Researcher: A tryptophan, next to an arginine on the same helix, is the landmark of this site on a HAD domain-containing protein from Burkholderiales.

The target sequence is: MNTWSANHSPEPLAAHAPSRARGEDLQLNRPGLYGGLAPDTLQVVYLGVSGVLHPSASLYELIEGRSPWDDGHRPYEAVPVLERALRAWPQARIVLTSTQPWAKGLPTVLEALGPSLASRVLGYTYEDLTTRLQRGPRQHPLSNQDYWRLNKSDIVRLHAQWLRPAAWLAVDDDTILWTTDESRHHLVAVDGCKGLLDPAAQDRLLTVLTGQFGLGSGTADSQT

The starting three-helix minibinder is: MTRSELRLQFKNLLDEVFDNADNFSQADQDEADYLGGAFSVAYDDGDYARALRIKRQLEALIS

A model of the two together, with the target as the first chain:
């Protein structure tokens, strides 16, 4: 395909350079149903970043006694793992549960995810939900102050109640905050020191994907 | 202290401010909101040392 300029250094422009190339095309925070998707077929992965796509720096340092970056880990290093796993579910979409899109801008995170995963991203949970959550007269739109007091599992649940996907799962390393039995059935628990490079996490990811989204399309060899 | 204990302690401090907003000036409420966002970013990034410092700032605001 394009073998031409892919090998030019400078390698430092990787995941962190701001990009304007397709910012508007990749920004999925749109009015209505995220890009017009029908909720009755929508499959959503609620995706964490720190502790999931790369090690949680402080947790890793607590256990290993040194920075994960000094041990050769890189931000977003596990993106290829998730990309490969989701190939069997081509309709699956992503909602980011990280504060990174809020703190650094969605285009920055989309660039780090790469084009394949970025094309699946509908939005992020820390975006302003005041225009998206329809609540009764006593329930004011959520404020930043409300978000600061909610557990991640509660934020995901509220988002899923608003979006109403046909199926969803979450990938998160801070599992103690997932306190209900119901919410834990949706959880791909990840060891925050390893992220999705951990083979055990990859096995759990496949199990929860299959359980929540059904058999993947890659099983079409002789089965229906 | 575990990270989940840190998170819970910070949440309890925010609850103290926002559930009792009449006892705090608007300036103190605005500072608590700022600290809430800063804590959330630090915690989500796995920067628990920074998150703990932010918790201490909120404790000082309340005391």

Modeller: The structures are computed rather than measured, so every effect on binding is a prediction.

Researcher: Binder F18 rests against target Q145 and R149, and binder D19 forms a salt bridge with that arginine. Can you tell me whether F18->L + D19->K damages the interface?

Modeller: Yes, binding likely suffers badly, and the starting design remains the current lead. No reliable pose emerges. Lysine may repel target R149 while leucine offers it less surface, but the effects cannot be separated.

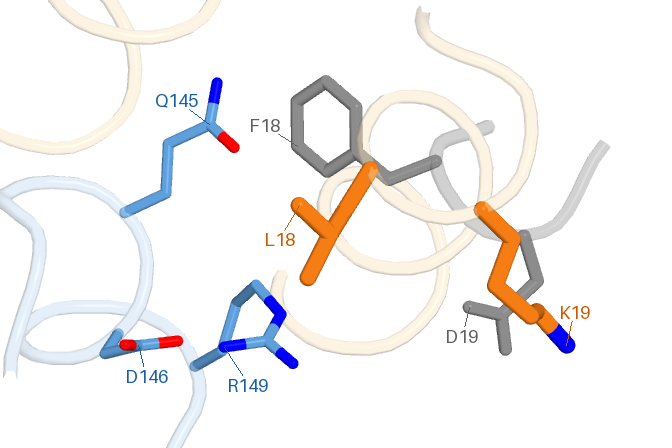
F18->L + D19->K near target Q145, D146 and R149, with old side chains gray, new ones orange and target residues blue. Only one of the repeated predictions is pictured each time, with dashes for its possible hydrogen bonds; the text counts only contacts that most of the models share.

Researcher: Binder E16 has no steady partner, while G46, in a loop, hydrogen-bonds through its backbone to target S58. Is E16->Q + G46->L an upgrade?

Modeller: Yes, a large predicted upgrade, and it becomes the current lead. Q16 stays free, but L46 nestles against target S50, S56, P68 and W69. The binder shifts, its R3 gaining hydrogen bonds to target S50 and S56 while salt bridges to target D174 and K152 disappear. Filling space that glycine leaves empty plausibly outweighs those losses.

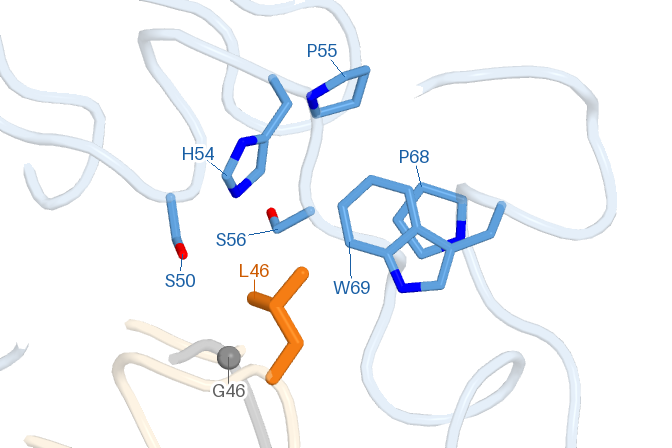
G46->L among target S50, S56, P68 and W69.

Researcher: Besides those hydrogen bonds, binder R3 has a salt bridge to target D173. Which direction does binding move with R3->Y + F18->L, which also replaces the ring against target Q145 and R149?

Modeller: Sharply downward in the prediction, with no dependable pose. Tyrosine cannot supply the charge that suits target D173, though the leucine may also contribute.

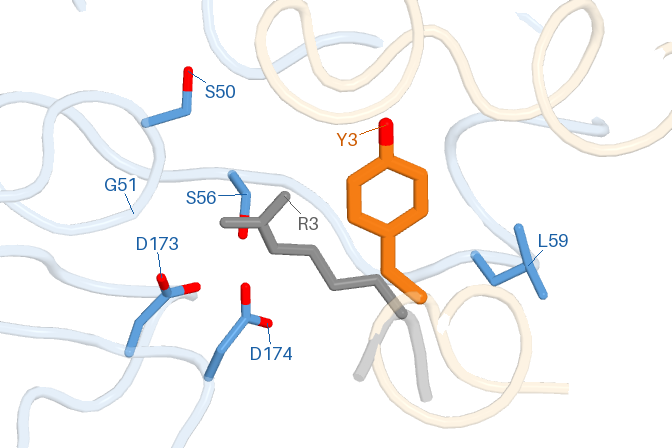
R3->Y laid onto the earlier pose, near target S50, S56 and D173.

Researcher: Binder D44 hydrogen-bonds to target T99 and, through its backbone, S50. Binder Y48 lies against target L59 and L62. Does D44->A + Y48->F hurt binding?

Modeller: Yes, it is predicted to hurt greatly. F48 keeps both leucine contacts, but A44 only grazes target T99, W102 and A103, and the pose moves. Losing the aspartate's hydrogen bonds seems the likelier cause.

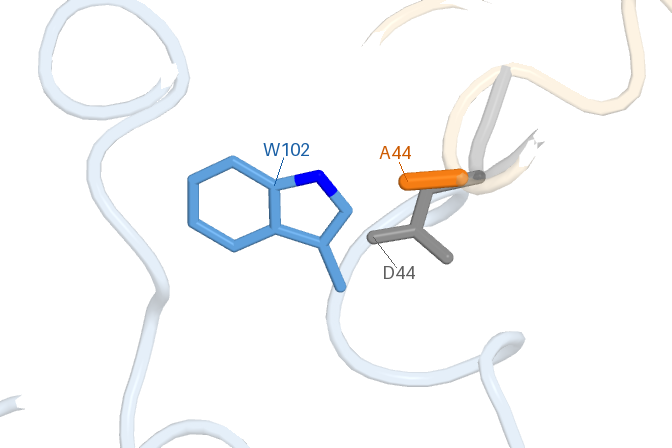
D44->A near target W102, with the old binder laid onto the new pose.

Researcher: Binder G36 just brushes the landmark tryptophan, target W148, while binder R3 holds target S50, S56 and D173. Does R3->F + G36->R damage the interface?

Modeller: Yes, binding likely suffers severely, and the binder's placement becomes uncertain. Phenylalanine cannot make arginine's polar contacts, and a long side chain at position 36 may crowd the tryptophan.

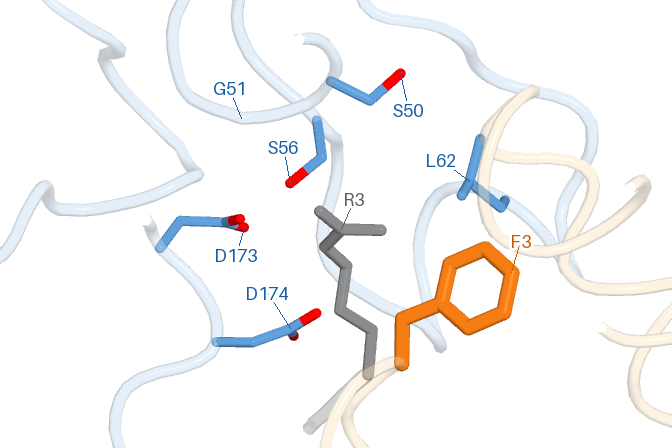
R3->F laid onto the earlier pose, near target S50, S56 and D173.

Researcher: Binder K11 leans on target R149, and binder Y43 hydrogen-bonds to target D174. Is K11->N + Y43->V an upgrade?

Modeller: No, a predicted downgrade. N11 only skims target W148 and L150, and V43 has no lasting contact. Both replacements are probably too short to reach the old partners.

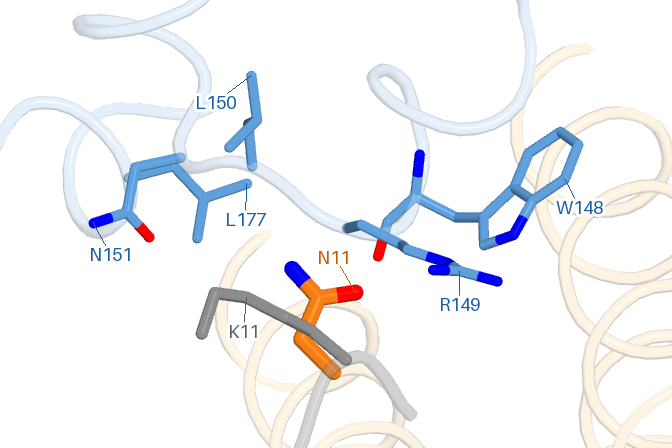
K11->N beside target W148, R149 and L150.

Researcher: Neither D22 nor L52 of the binder steadily touches the target. Which way does binding move with D22->E + L52->G?

Modeller: Nowhere; predicted binding stays about flat, so the current lead stands. Binder L8 loses contact with target L177, but both new residues remain off the interface, which probably explains the tolerance.

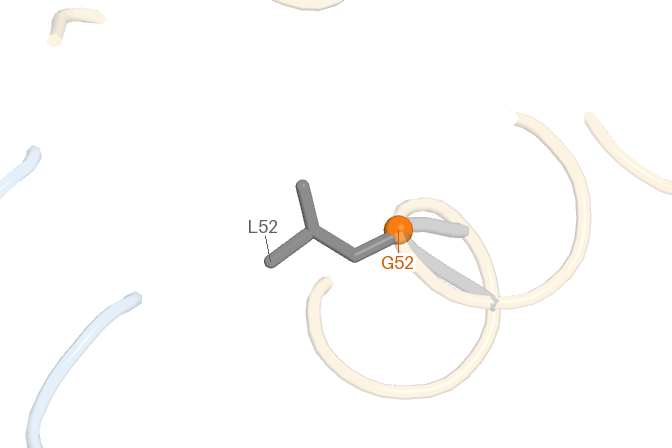
L52->G, with the old binder laid onto the new pose and no target residue close enough to draw.

Researcher: Binder E5 grazes target I176, and binder S40 sits against target W148. Does E5->S + S40->H hurt binding?

Modeller: No, it is predicted to help, and this mutant becomes the current lead. S5 has no steady partner. H40 keeps the tryptophan contact and adds a hydrogen bond from its backbone to target T99. Its ring may suit the flat indole better than serine does, although neither change is seen alone.

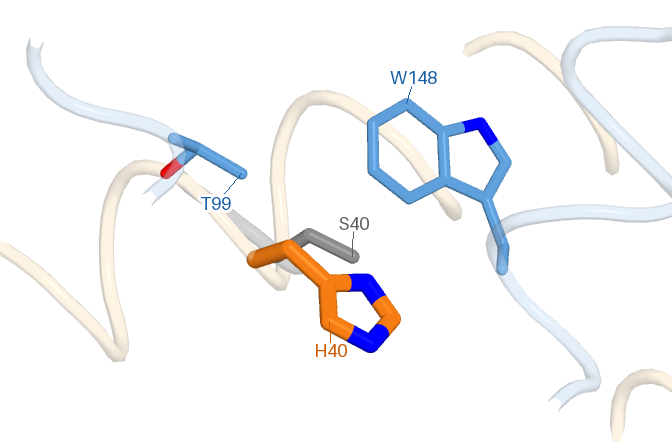
S40->H with target T99 and W148.

Researcher: Binder D33 now touches target Q145 and hydrogen-bonds to its backbone. Binder L46 contacts target S50, S56, P68 and W69. Would D33->V + L46->E damage the interface?

Modeller: No, it likely benefits binding, and both changes join the current lead. V33 still rests on target Q145, while E46 hydrogen-bonds to target S50, H54 and S56. That patch offers polar groups as well as greasy surface, so glutamate may fill it while satisfying partners that leucine cannot.

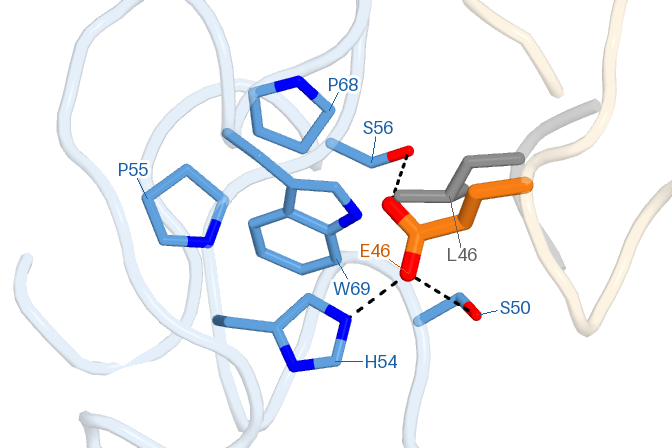
L46->E among target S50, H54, S56, P68 and W69.

Researcher: Binder K11 now runs along target R149, L150 and N151, and binder D44 hydrogen-bonds to target S50, T99 and Q100. Is K11->R + D44->T an upgrade?

Modeller: No, a steep predicted downgrade, without a trustworthy pose. Arginine preserves the charge, so I suspect the neutral, branched threonine more, but either could be responsible.

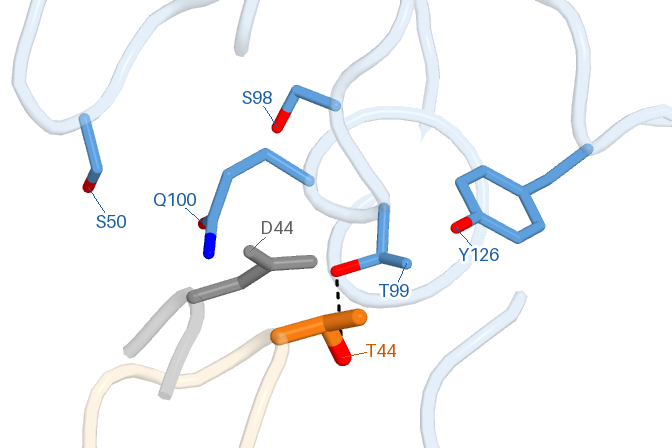
D44->T near target S50, T99 and Q100.

Researcher: Binder D19 pairs with target R149, and binder G36 lightly meets target W148. Where does binding go with D19->N + G36->A?

Modeller: Far downward, by prediction. N19 loses the salt bridge, A36 presses on the tryptophan, and the shifted binder gives up hydrogen bonds to target L59 and S50. Even a methyl group may displace this helix, though the lost charge could matter as much.

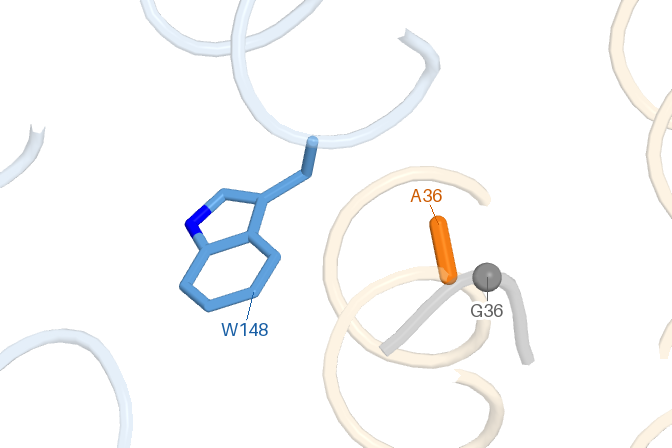
G36->A beside target W148.

Researcher: Binder Y43 hydrogen-bonds to target D174, and its neighbour D44 to target S50, T99 and Q100. Does Y43->R + D44->Q hurt binding?

Modeller: Yes, modelled binding is badly hurt, and no clear pose forms. Arginine could in principle pair with target D174, but the longer, neutral glutamine may not fit the aspartate's network.

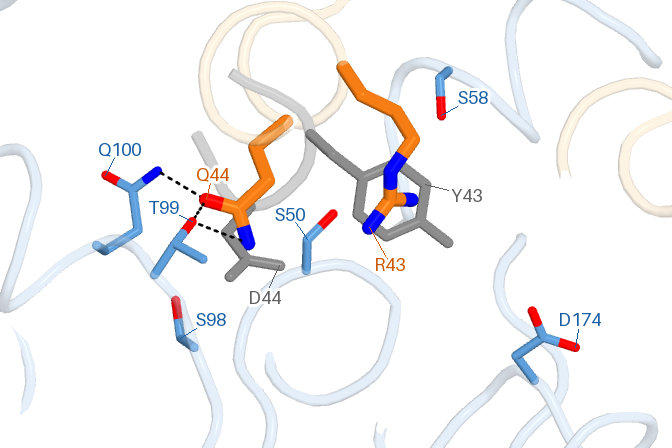
Y43->R + D44->Q near target S50, T99, Q100 and D174.

Researcher: Binder G36 and L52 make only glancing contact, with target W148 and L62 respectively. Can you say whether G36->H + L52->S damages the interface?

Modeller: Yes, binding likely suffers heavily, with no credible placement. Since position 52 tolerates glycine, histidine crowding the tryptophan is the more plausible explanation.

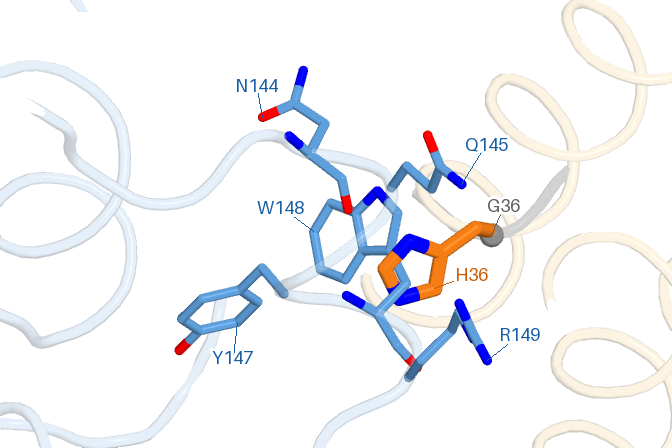
G36->H laid onto the earlier pose, near target Q145, W148 and R149.

Researcher: Binder G37 skims target W102 and W148, and binder E46 hydrogen-bonds to target S50, H54 and S56. Is G37->L + E46->Q an upgrade?

Modeller: No, a major computed downgrade, and the pose is unresolved. Leucine may lack room by the tryptophans, and glutamine swaps a charged hydrogen-bond acceptor for a neutral amide.

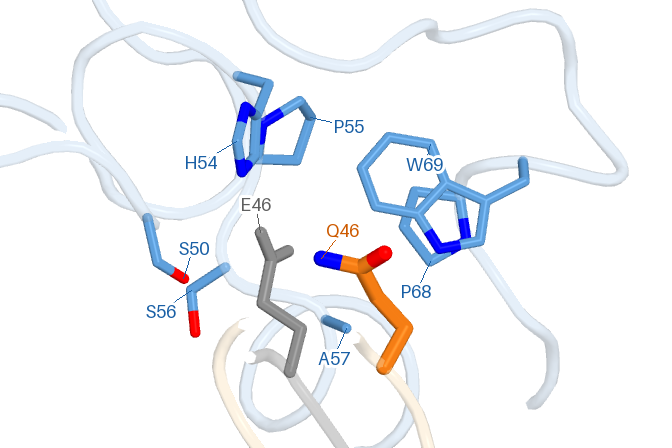
E46->Q near target S50, H54 and S56.

Researcher: Binder L8 lies against target I176 and L177, and binder F18 against target Q145 and R149. Which direction does binding take with L8->V + F18->L?

Modeller: Strongly downward in the model. L18 keeps the same partners, but V8 scarcely reaches its own, and the binder shifts. Trimming both side chains probably loosens the first helix's fit.

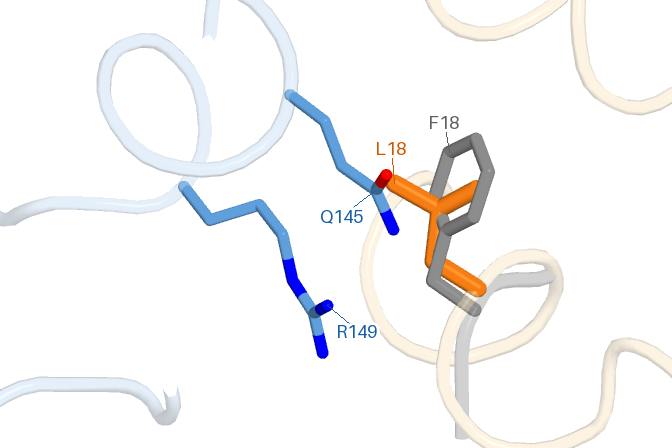
F18->L by target Q145 and R149, with the old binder laid onto the new pose.

Researcher: Binder L14 tucks against target W148 and R149, while binder D44 has its hydrogen bonds around target T99. Does L14->S + D44->L hurt binding?

Modeller: Yes, it is expected to hurt a great deal, and no convincing pose remains. Serine likely gives up hydrophobic packing, while leucine brings a greasy side chain to polar partners.

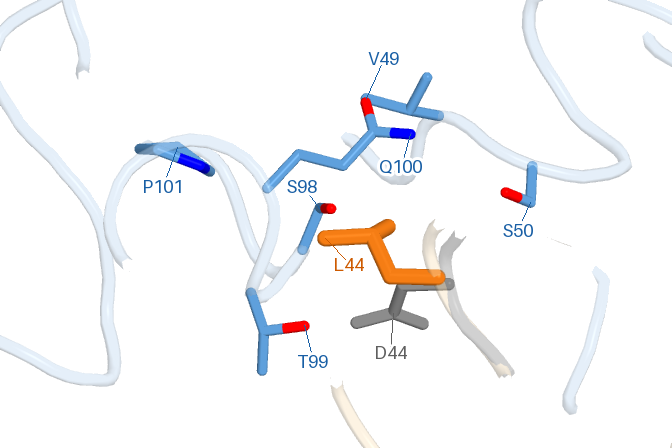
D44->L laid onto the earlier pose, near target S50, T99 and Q100.

Researcher: With binder G36 brushing target W148 and binder D44 bonded to target S50, T99 and Q100, does G36->P + D44->N damage the interface?

Modeller: Yes, binding likely suffers greatly. In a shifted pose, P36 meets the tryptophan and N44 hydrogen-bonds only to target T99. Proline may distort the helix, and asparagine seems only a partial substitute for aspartate.

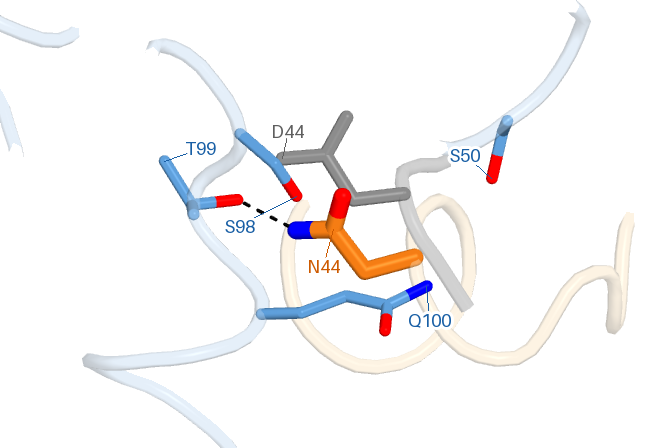
D44->N among target S50, S98, T99 and Q100.

Researcher: Binder V33 rests on target Q145, and binder D45 forms a salt bridge with target K104. Is V33->D + D45->N an upgrade?

Modeller: No, a large predicted downgrade. D33 hydrogen-bonds to target W148, but N45 hardly reaches target Q100 and K104, and the pose moves. Earlier leads carry D33, which points toward the lost salt bridge without isolating it.

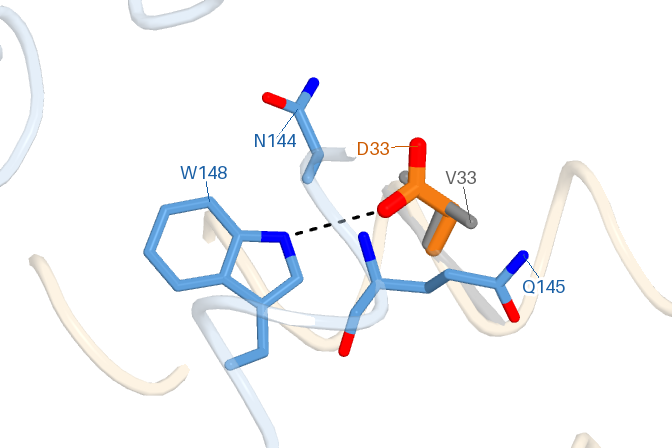
V33->D near target N144, Q145 and W148, with the old binder laid onto the new pose.

Researcher: Which design comes out best overall?

Modeller: The one carrying E5->S + E16->Q + D33->V + S40->H + G46->E. It is predicted to bind far better than the start, with a confidently modelled interface.

Its sequence is: MTRSSLRLQFKNLLDQVFDNADNFSQADQDEAVYLGGAFHVAYDDEDYARALRIKRQLEALIS

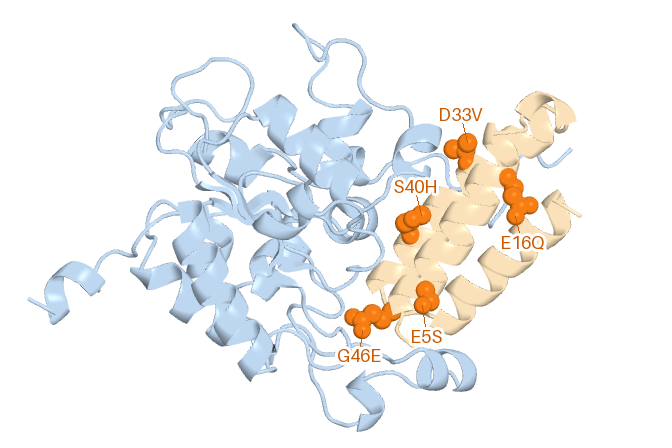
The final complex, with the target pale blue, the binder pale orange and side chains that differ from the start as orange spheres.

Researcher: What does this target want from a binder?

Modeller: The changes come in pairs, so single-position preferences are inferences. The predictions favor a side chain at binder position 46, particularly glutamate facing target S50, H54 and S56. On the second helix, they favor aspartate at 44 for target T99, an acid at 45 for target K104, tyrosine at 43 for target D174, histidine at 40 against target W148 and possibly valine at 33.

On the first helix, they favor arginine at 3 for target D173 and leucine at 8 for target I176 and L177. Target R149 seems best served by both packing and opposite charge, with binder K11, L14 and F18 against it and binder D15 and D19 forming salt bridges.

They disfavor replacing binder D44, putting an aromatic ring at 3, shortening the hydrophobic contacts or neutralizing the interface acids. They also favor keeping glycine at 36, and more tentatively at 37, where faint contact with the target's tryptophans may mean there is little room for anything larger.